Substitutions in a nanobody designed against non-histone chromosomal protein 6

The target was non-histone chromosomal protein 6 from leotiomyceta.

Target sequence: MPKEAKAKKAPKGRTEKKKKDPNAPKRGLSAYMFFANEQRENVREENPGITFGQVGKVLGERWKALNDKQRTPYEAKAAQDKKRYEDEKASYNADAEEEESS

Starting nanobody, numbered sequentially along the chain: EVQLVESGGGLVQAGGSLRLSCAASGSISSIYRMGWYRQAPGKQRVVVASISDDGSTYYSNSVKGRFTISRDNAKNTVYLQMNSLKPEDTAVYYCWLMDGLGNRYWGQGTQVTVSS

Predicted complex (target, then binder):
Amino acid sequence: MPKEAKAKKAPKGRTEKKKKDPNAPKRGLSAYMFFANEQRENVREENPGITFGQVGKVLGERWKALNDKQRTPYEAKAAQDKKRYEDEKASYNADAEEEESS
Amino acid sequence: EVQLVESGGGLVQAGGSLRLSCAASGSISSIYRMGWYRQAPGKQRVVVASISDDGSTYYSNSVKGRFTISRDNAKNTVYLQMNSLKPEDTAVYYCWLMDGLGNRYWGQGTQVTVSS
């Protein structure tokens, strides 16, 4: 009768996936997301009546078509948002270390 | 050109309240995220709070429950309601904003001083 990790410590298993802290910092936008924000209106104007899902598909295709030089400005924007995320994460980790629990 | 105009800082007694405002002037098509940092004398600049366009917020543990960040999208303004102020909240508070295109802007900083 192998006692798998199901240990039945019933209260335990079902909350594992929900350990996310609601105050945990959220990651920054990716370079693609900044590209999409900039280009979404152009895609809509060029394709009247286009659906939200189709806009995303067109944006993804245009992103894949960019070369490295064309992506660099968006990577710089993502780096700025990543810096914001890292600042919040550093503060968050410092608070977590103070939470005793040894 | 975008400029951030801060207001609401000043001197207040411990236990009191202040409301900081930071309004963006100029032409901004969208605002992705806004927030506040602070820097006390002799300390590193640290995050206080941020709010994103979907309403998601972050608060540092030292202000959580006492400070409330909010935004008025019609006025391109972020607010920081600071209640139950403590002397350790004394710092220069810096507003910042990032638009949806990834441009980031900073306020000049405003002094908040909490006397005991």

All structures and binding effects described here were predicted by computation, and none was measured.

The first variant combined the binder substitutions Y32F in CDR1 and Y59R in CDR2, and its predicted effect was strongly negative. Tyr32 had rested against target Leu29 and Asp81 and hydrogen-bonded to the latter, which phenylalanine, lacking the hydroxyl, cannot do. Tyr59 had bonded to target Asn23 through the backbone. The variant could not be placed reliably on the target, so the cause remained open.

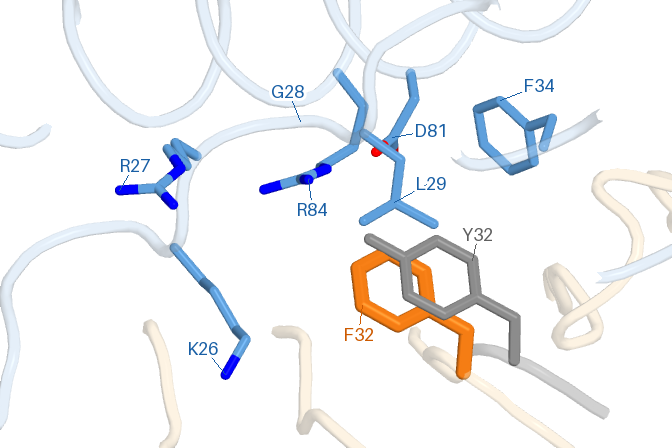
Y32F near target Leu29, Phe34 and Asp81, with the old side chain in gray, the new one in orange and target residues in blue. Here and below, any dashes link polar atoms that lie close in one sampled model; the text follows the consensus of the predictions, so the two can differ.

S56Y in CDR2 with N103G in CDR3 came out behind in the prediction. Tyr56 kept serine's contact with target Lys26 and added hydrogen bonds to the target backbone at Pro22 and Ala24, while Gly103 gave up a marginal contact with target Lys77. Binder Arg33 gained a salt bridge to target Glu88, but CDR3 lost its bond to target Asn37 and its packing on Glu38, which may have outweighed the gains.

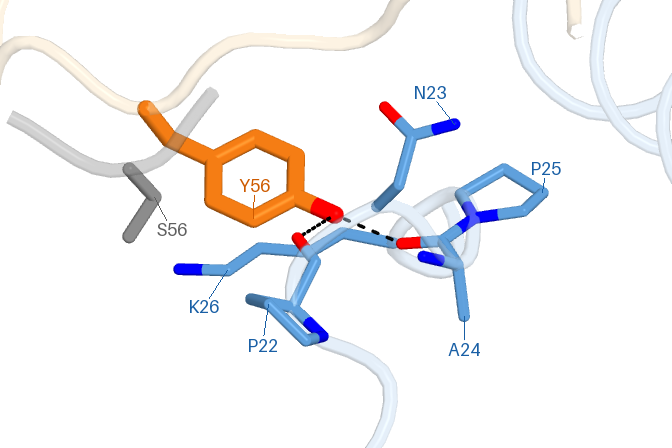
S56Y beside target Pro22, Ala24 and Lys26.

The predicted effect of G100R and R104I, both in CDR3, was positive, and this variant replaced the starting design as the incumbent. Arg100 retained the backbone hydrogen bond to target Asn37 and formed a further bond to that residue. Ile104 packed against target Gln80, whereas arginine had only grazed Gln80 and Arg84. Removing a positive charge near target Arg84 may also have helped, although the two substitutions' contributions could not be separated.

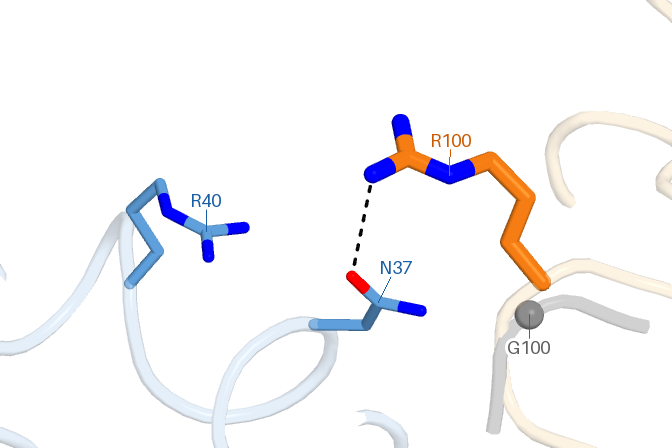
G100R with target Asn37 and Arg40.

Pairing D54E in CDR2 with M98Q in CDR3 put the design far behind in the prediction. Glu54 preserved the charge of aspartate but lost its salt bridge to target Lys26, suggesting that side-chain length mattered. The more polar Gln98 did not reproduce methionine's packing on target Asp81, and binder Tyr32 stopped packing there too.

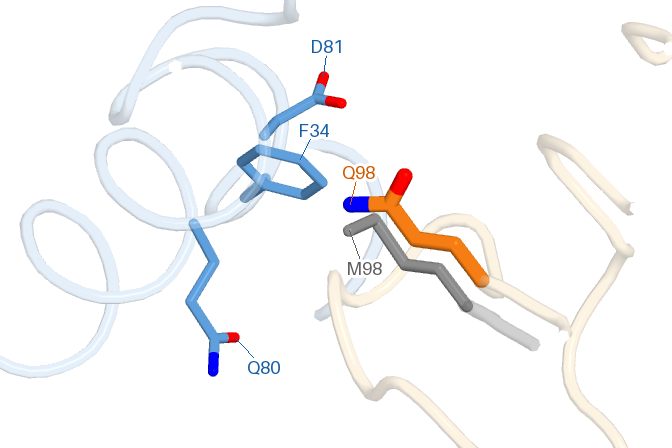
M98Q near target Phe34, Gln80 and Asp81.

Y32H together with Y58K in CDR2 had a strongly negative predicted effect, and no dependable binding pose emerged. In the incumbent, Tyr58 lay against target Asn23, Pro25, Glu88 and Tyr92, with hydrogen bonds to Ser91 and the backbone of Glu88 and Tyr92. A flexible lysine was probably a poor replacement for that broad ring, though histidine may also have disturbed the contacts of binder position 32.

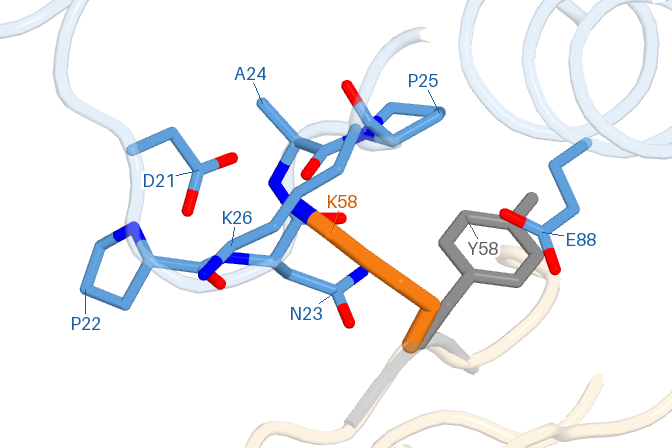
Y58K laid onto the earlier design's pose, near target Asn23, Pro25 and Glu88.

A variant carrying Y32G and, in CDR3, G102P came out far behind in the prediction, with no reliable placement. Glycine removed the side chain that had met target Leu29 and Asp81. Proline restricted the backbone where binder Gly102 had skirted target Phe34, Lys77 and Gln80. Either change could have upset the fit.

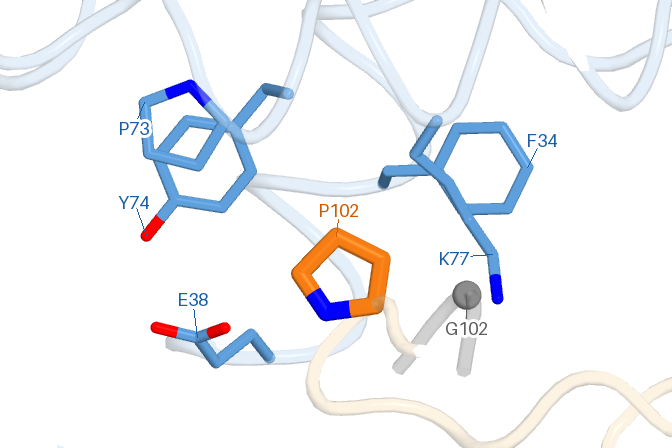
G102P near target Phe34, Glu38 and Lys77.

Y32I with I104L came out ahead in the prediction and became the incumbent, with Arg100 retained. Ile32 gave up the contacts with target Asp81 and packed on Leu29 and Phe34, a hydrophobic pair suited to an aliphatic side chain. Binder Arg33 now formed a salt bridge to Asp81, perhaps making up for the lost hydrogen bond, although it also approached the positive target Lys26. Binder Asp54 replaced Ser56 in packing on that lysine, and Tyr58 lost its bond to the backbone of target Glu88. Leu104 still lay against target Gln80. The contact changes pointed toward position 32, but neither substitution was tested alone.

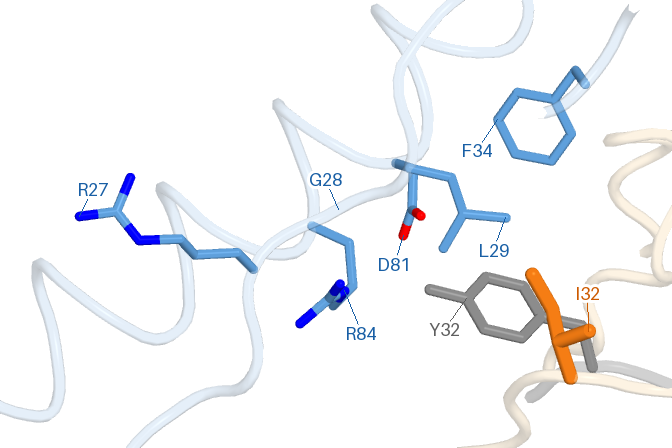
Y32I with target Leu29, Phe34, Asp81 and Arg84.

For Y59I with L104Y, the predicted effect was about neutral, and the incumbent stayed. Ile59 kept the backbone hydrogen bond to target Asn23, which evidently did not require tyrosine. Tyr104 extended the packing from target Gln80 to Asp81 and hydrogen-bonded to the carboxylate. This gain may have been offset as binder Ile32 lost its packing on target Leu29 and Phe34, and Asp54 its packing on target Lys26.

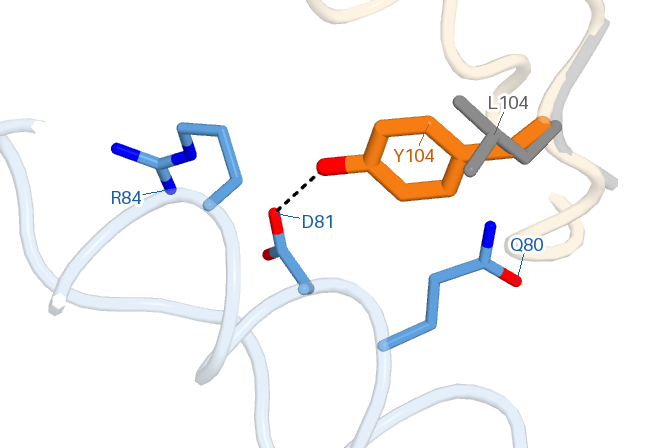
L104Y beside target Gln80, Asp81 and Arg84.

The CDR3 substitutions L101I and N103G came out roughly level in the prediction and were not kept. Like its isomer leucine, Ile101 packed on target Asn37 and Glu38 and made a backbone hydrogen bond to Lys77. Gly103 had no persistent contact, and binder Gly102 lost its backbone bond to target Gln80. This tolerance hinted that N103G alone did not explain the earlier decline with S56Y.

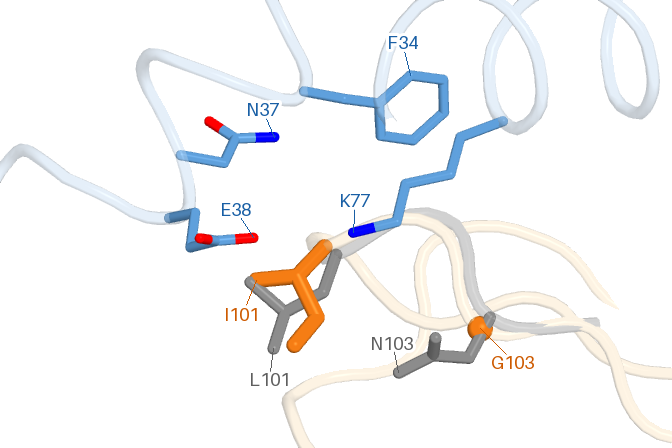
L101I and N103G near target Asn37, Glu38 and Lys77.

Combining R33H in CDR1 with L104Y had a negative predicted effect. His33 packed on target Lys26 and Arg84 and hydrogen-bonded to Arg84, but the salt bridge to Asp81 was gone. Tyr104 again bonded to target Asp81 while Ile32 lost its hydrophobic contacts, and framework Tyr37 stopped packing on target Asp87. Since L104Y had been tolerated alongside Y59I, the loss of arginine was the likelier cause.

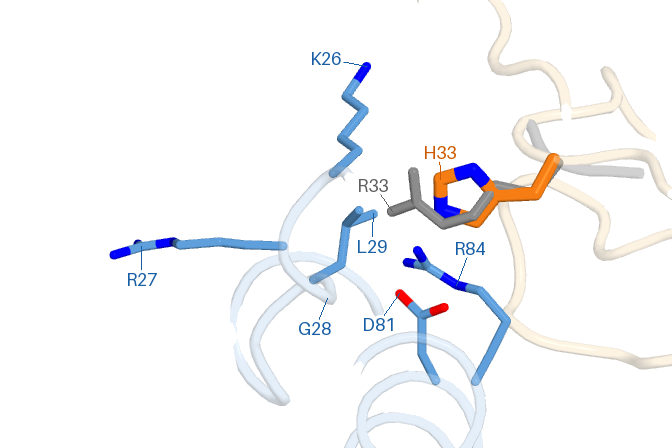
R33H among target Lys26, Asp81 and Arg84.

With Y58F and M98K, the design fell far behind in the prediction and had no trustworthy pose. Phenylalanine lacked the hydroxyl available to Tyr58 for bonding to target Ser91 and the Tyr92 backbone. Lysine introduced a charge where Met98 had packed on target Gln80 and Asp81, and partly burying it may have been costly despite the nearby acid.

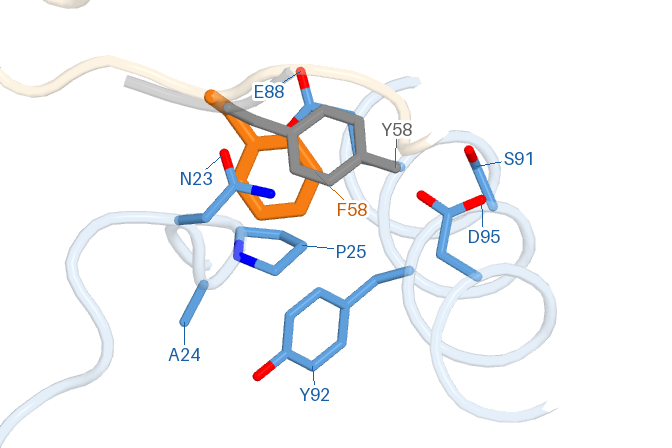
Y58F laid onto the earlier design's pose, near target Glu88, Ser91 and Tyr92.

The predicted effect of the reversion I32Y, joined by D53A in CDR2, was strongly negative. Tyr32 regained its hydrogen bond to target Asp81 but did not pack on Phe34. Asp53 had only brushed target Lys26, and alanine made no lasting contact, while several contacts elsewhere were rearranged. Tyrosine had served in earlier incumbents, so removing an acid near Lys26 may have contributed, but the contacts did not explain so large a drop.

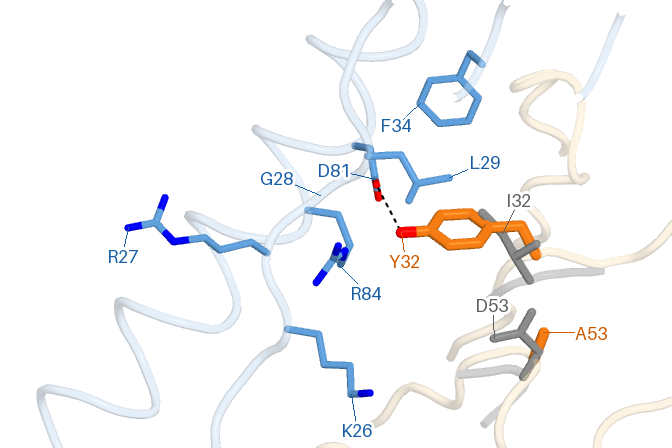
I32Y and D53A with target Lys26, Leu29, Phe34 and Asp81.

Y58F with G102A came out behind in the prediction. Phe58 preserved the ring's packing but lost the hydrogen bonds to target Ser91 and the Tyr92 backbone. Ala102 kept the backbone bond to target Gln80 and added packing on Phe34 and Lys77. The missing hydroxyl was therefore the more plausible cause, though alanine could also have strained the loop.

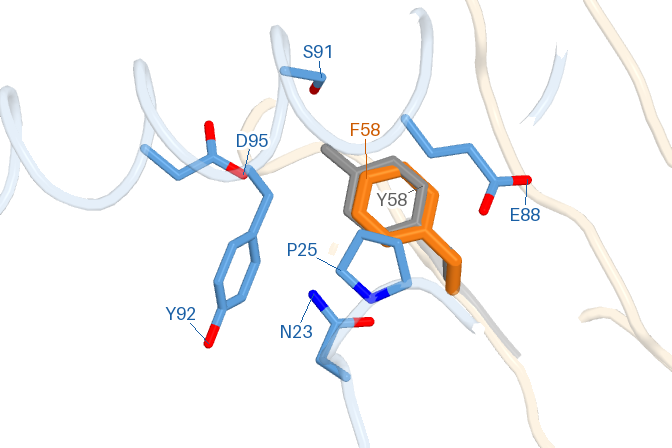
Y58F among target Pro25, Glu88, Ser91 and Tyr92.

A large negative effect was predicted for Y58G with L101Q. Without the ring, binder position 58 had no stable hold on the target. Gln101 kept the contacts with target Glu38 and Lys77 but no longer packed on Asn37, and binder Ile32 and Tyr37 also lost packing. A new salt bridge from binder Lys64 to target Asp95 apparently could not compensate.

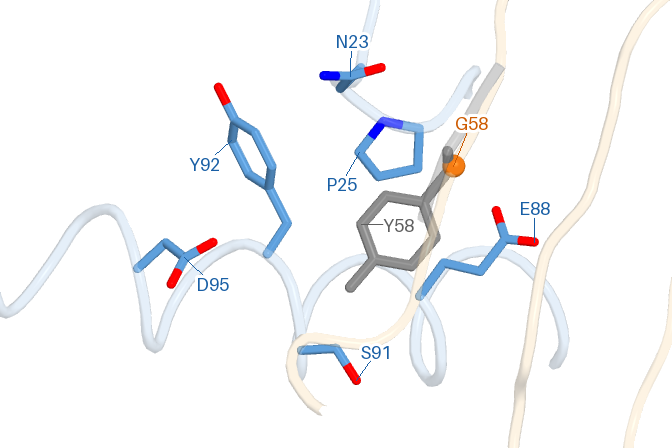
Y58G near target Asn23, Pro25, Glu88 and Tyr92.

R33F, accompanied by T57N in CDR2, came out far behind in the prediction. Phe33 lay against target Lys26 and Arg84 but could not form the salt bridge to Asp81, while Asn57, like threonine, only skimmed target Pro22 to Ala24. The nanobody shifted, and packing was lost between Ile32 and target Leu29 and Phe34, and between Met98 and target Gln80. As with histidine, the result suggested that arginine's salt bridge helped to seat CDR1.

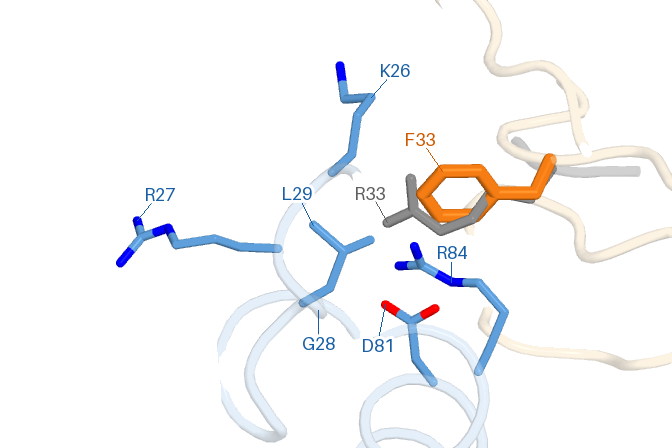
R33F with target Lys26, Leu29, Asp81 and Arg84.

For Y58L with N103V, the predicted effect was strongly negative. Leu58 reached only target Pro25 and Glu88 and made no hydrogen bonds, and Val103 found no steady partner. Binder Val47 gained packing on target Asp87, but Ile32 and Asp54 lost theirs on target Phe34 and Lys26, respectively. A smaller hydrophobic side chain seemed unable to span the surface that tyrosine had covered.

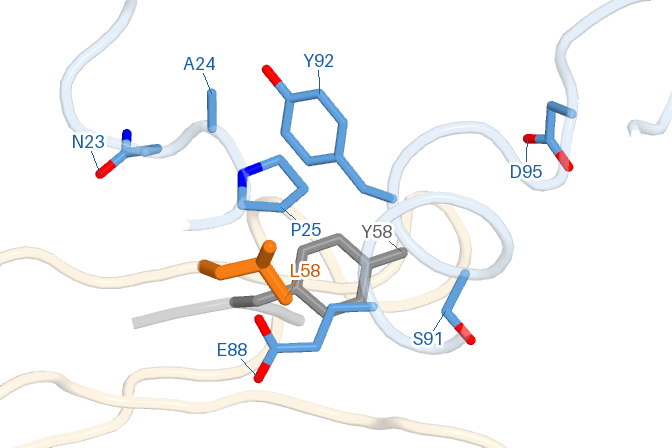
Y58L near target Pro25, Glu88, Ser91 and Tyr92.

I32T with D99L in CDR3 left the design far behind in the prediction, without a credible pose. Threonine is branched like isoleucine but smaller and polar, and probably suited target Leu29 and Phe34 less well. Binder Asp99 had scarcely contacted Phe34, yet it may have supported the shape of CDR3, so neither substitution could be singled out.

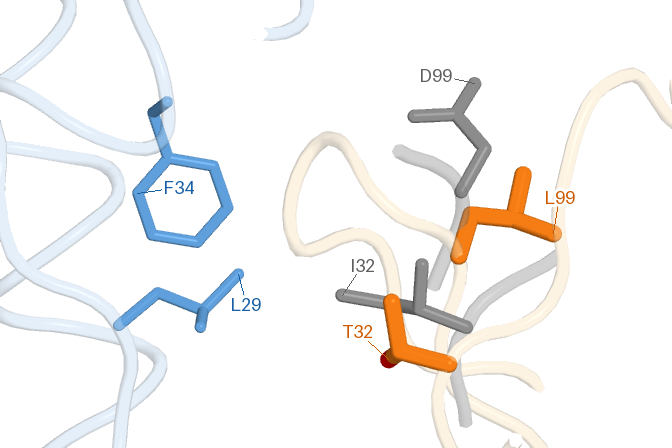
I32T and D99L beside target Leu29 and Phe34.

The best design overall was the incumbent produced by Y32I and I104L. Relative to the starting nanobody it carried Y32I, G100R and R104L, and it came out far ahead in the prediction, with a confidently modelled interface.

Final sequence: EVQLVESGGGLVQAGGSLRLSCAASGSISSIIRMGWYRQAPGKQRVVVASISDDGSTYYSNSVKGRFTISRDNAKNTVYLQMNSLKPEDTAVYYCWLMDRLGNLYWGQGTQVTVSS

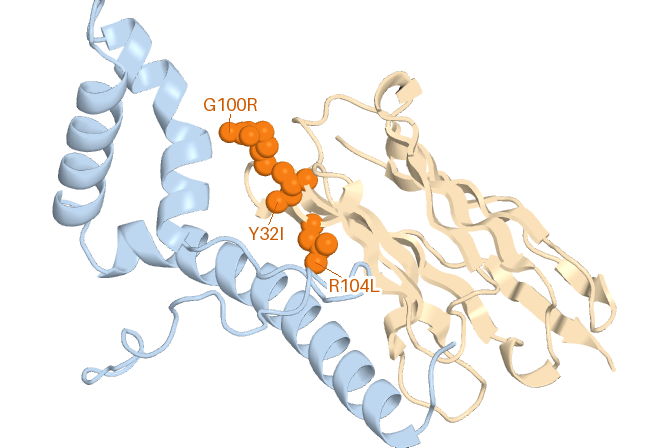
The whole final complex, with the target in pale blue, the binder in pale orange and the side chains that differ from the start as orange spheres.

Because substitutions came in pairs, the preferences of individual positions were inferred. The predictions favored tyrosine at binder position 58, with its ring spanning target Asn23, Pro25, Glu88 and Tyr92 and its hydroxyl available to Ser91. In CDR1 they favored isoleucine at 32 against target Leu29 and Phe34, and arginine at 33 paired with target Asp81. Aspartate suited position 54, opposite target Lys26. In CDR3 they favored arginine at 100 against target Asn37, leucine or isoleucine at 101 against target Asn37 and Glu38, and the nonpolar Met98 and Leu104 against target Gln80. Binder Tyr37, Val47, Ser50, Asn61 and Trp96 contacted the helical stretch of the target from Arg84 to Asp95 but were never varied.

The predictions disfavored variants that replaced binder Tyr58 or Arg33, altered Asp53 or Asp54, put a polar or charged residue at 98, replaced Gly102, or placed glycine, threonine, histidine or phenylalanine at 32. Added hydrogen bonds or salt bridges brought no predicted benefit in variants that also lost the packing of Ile32 or Leu101.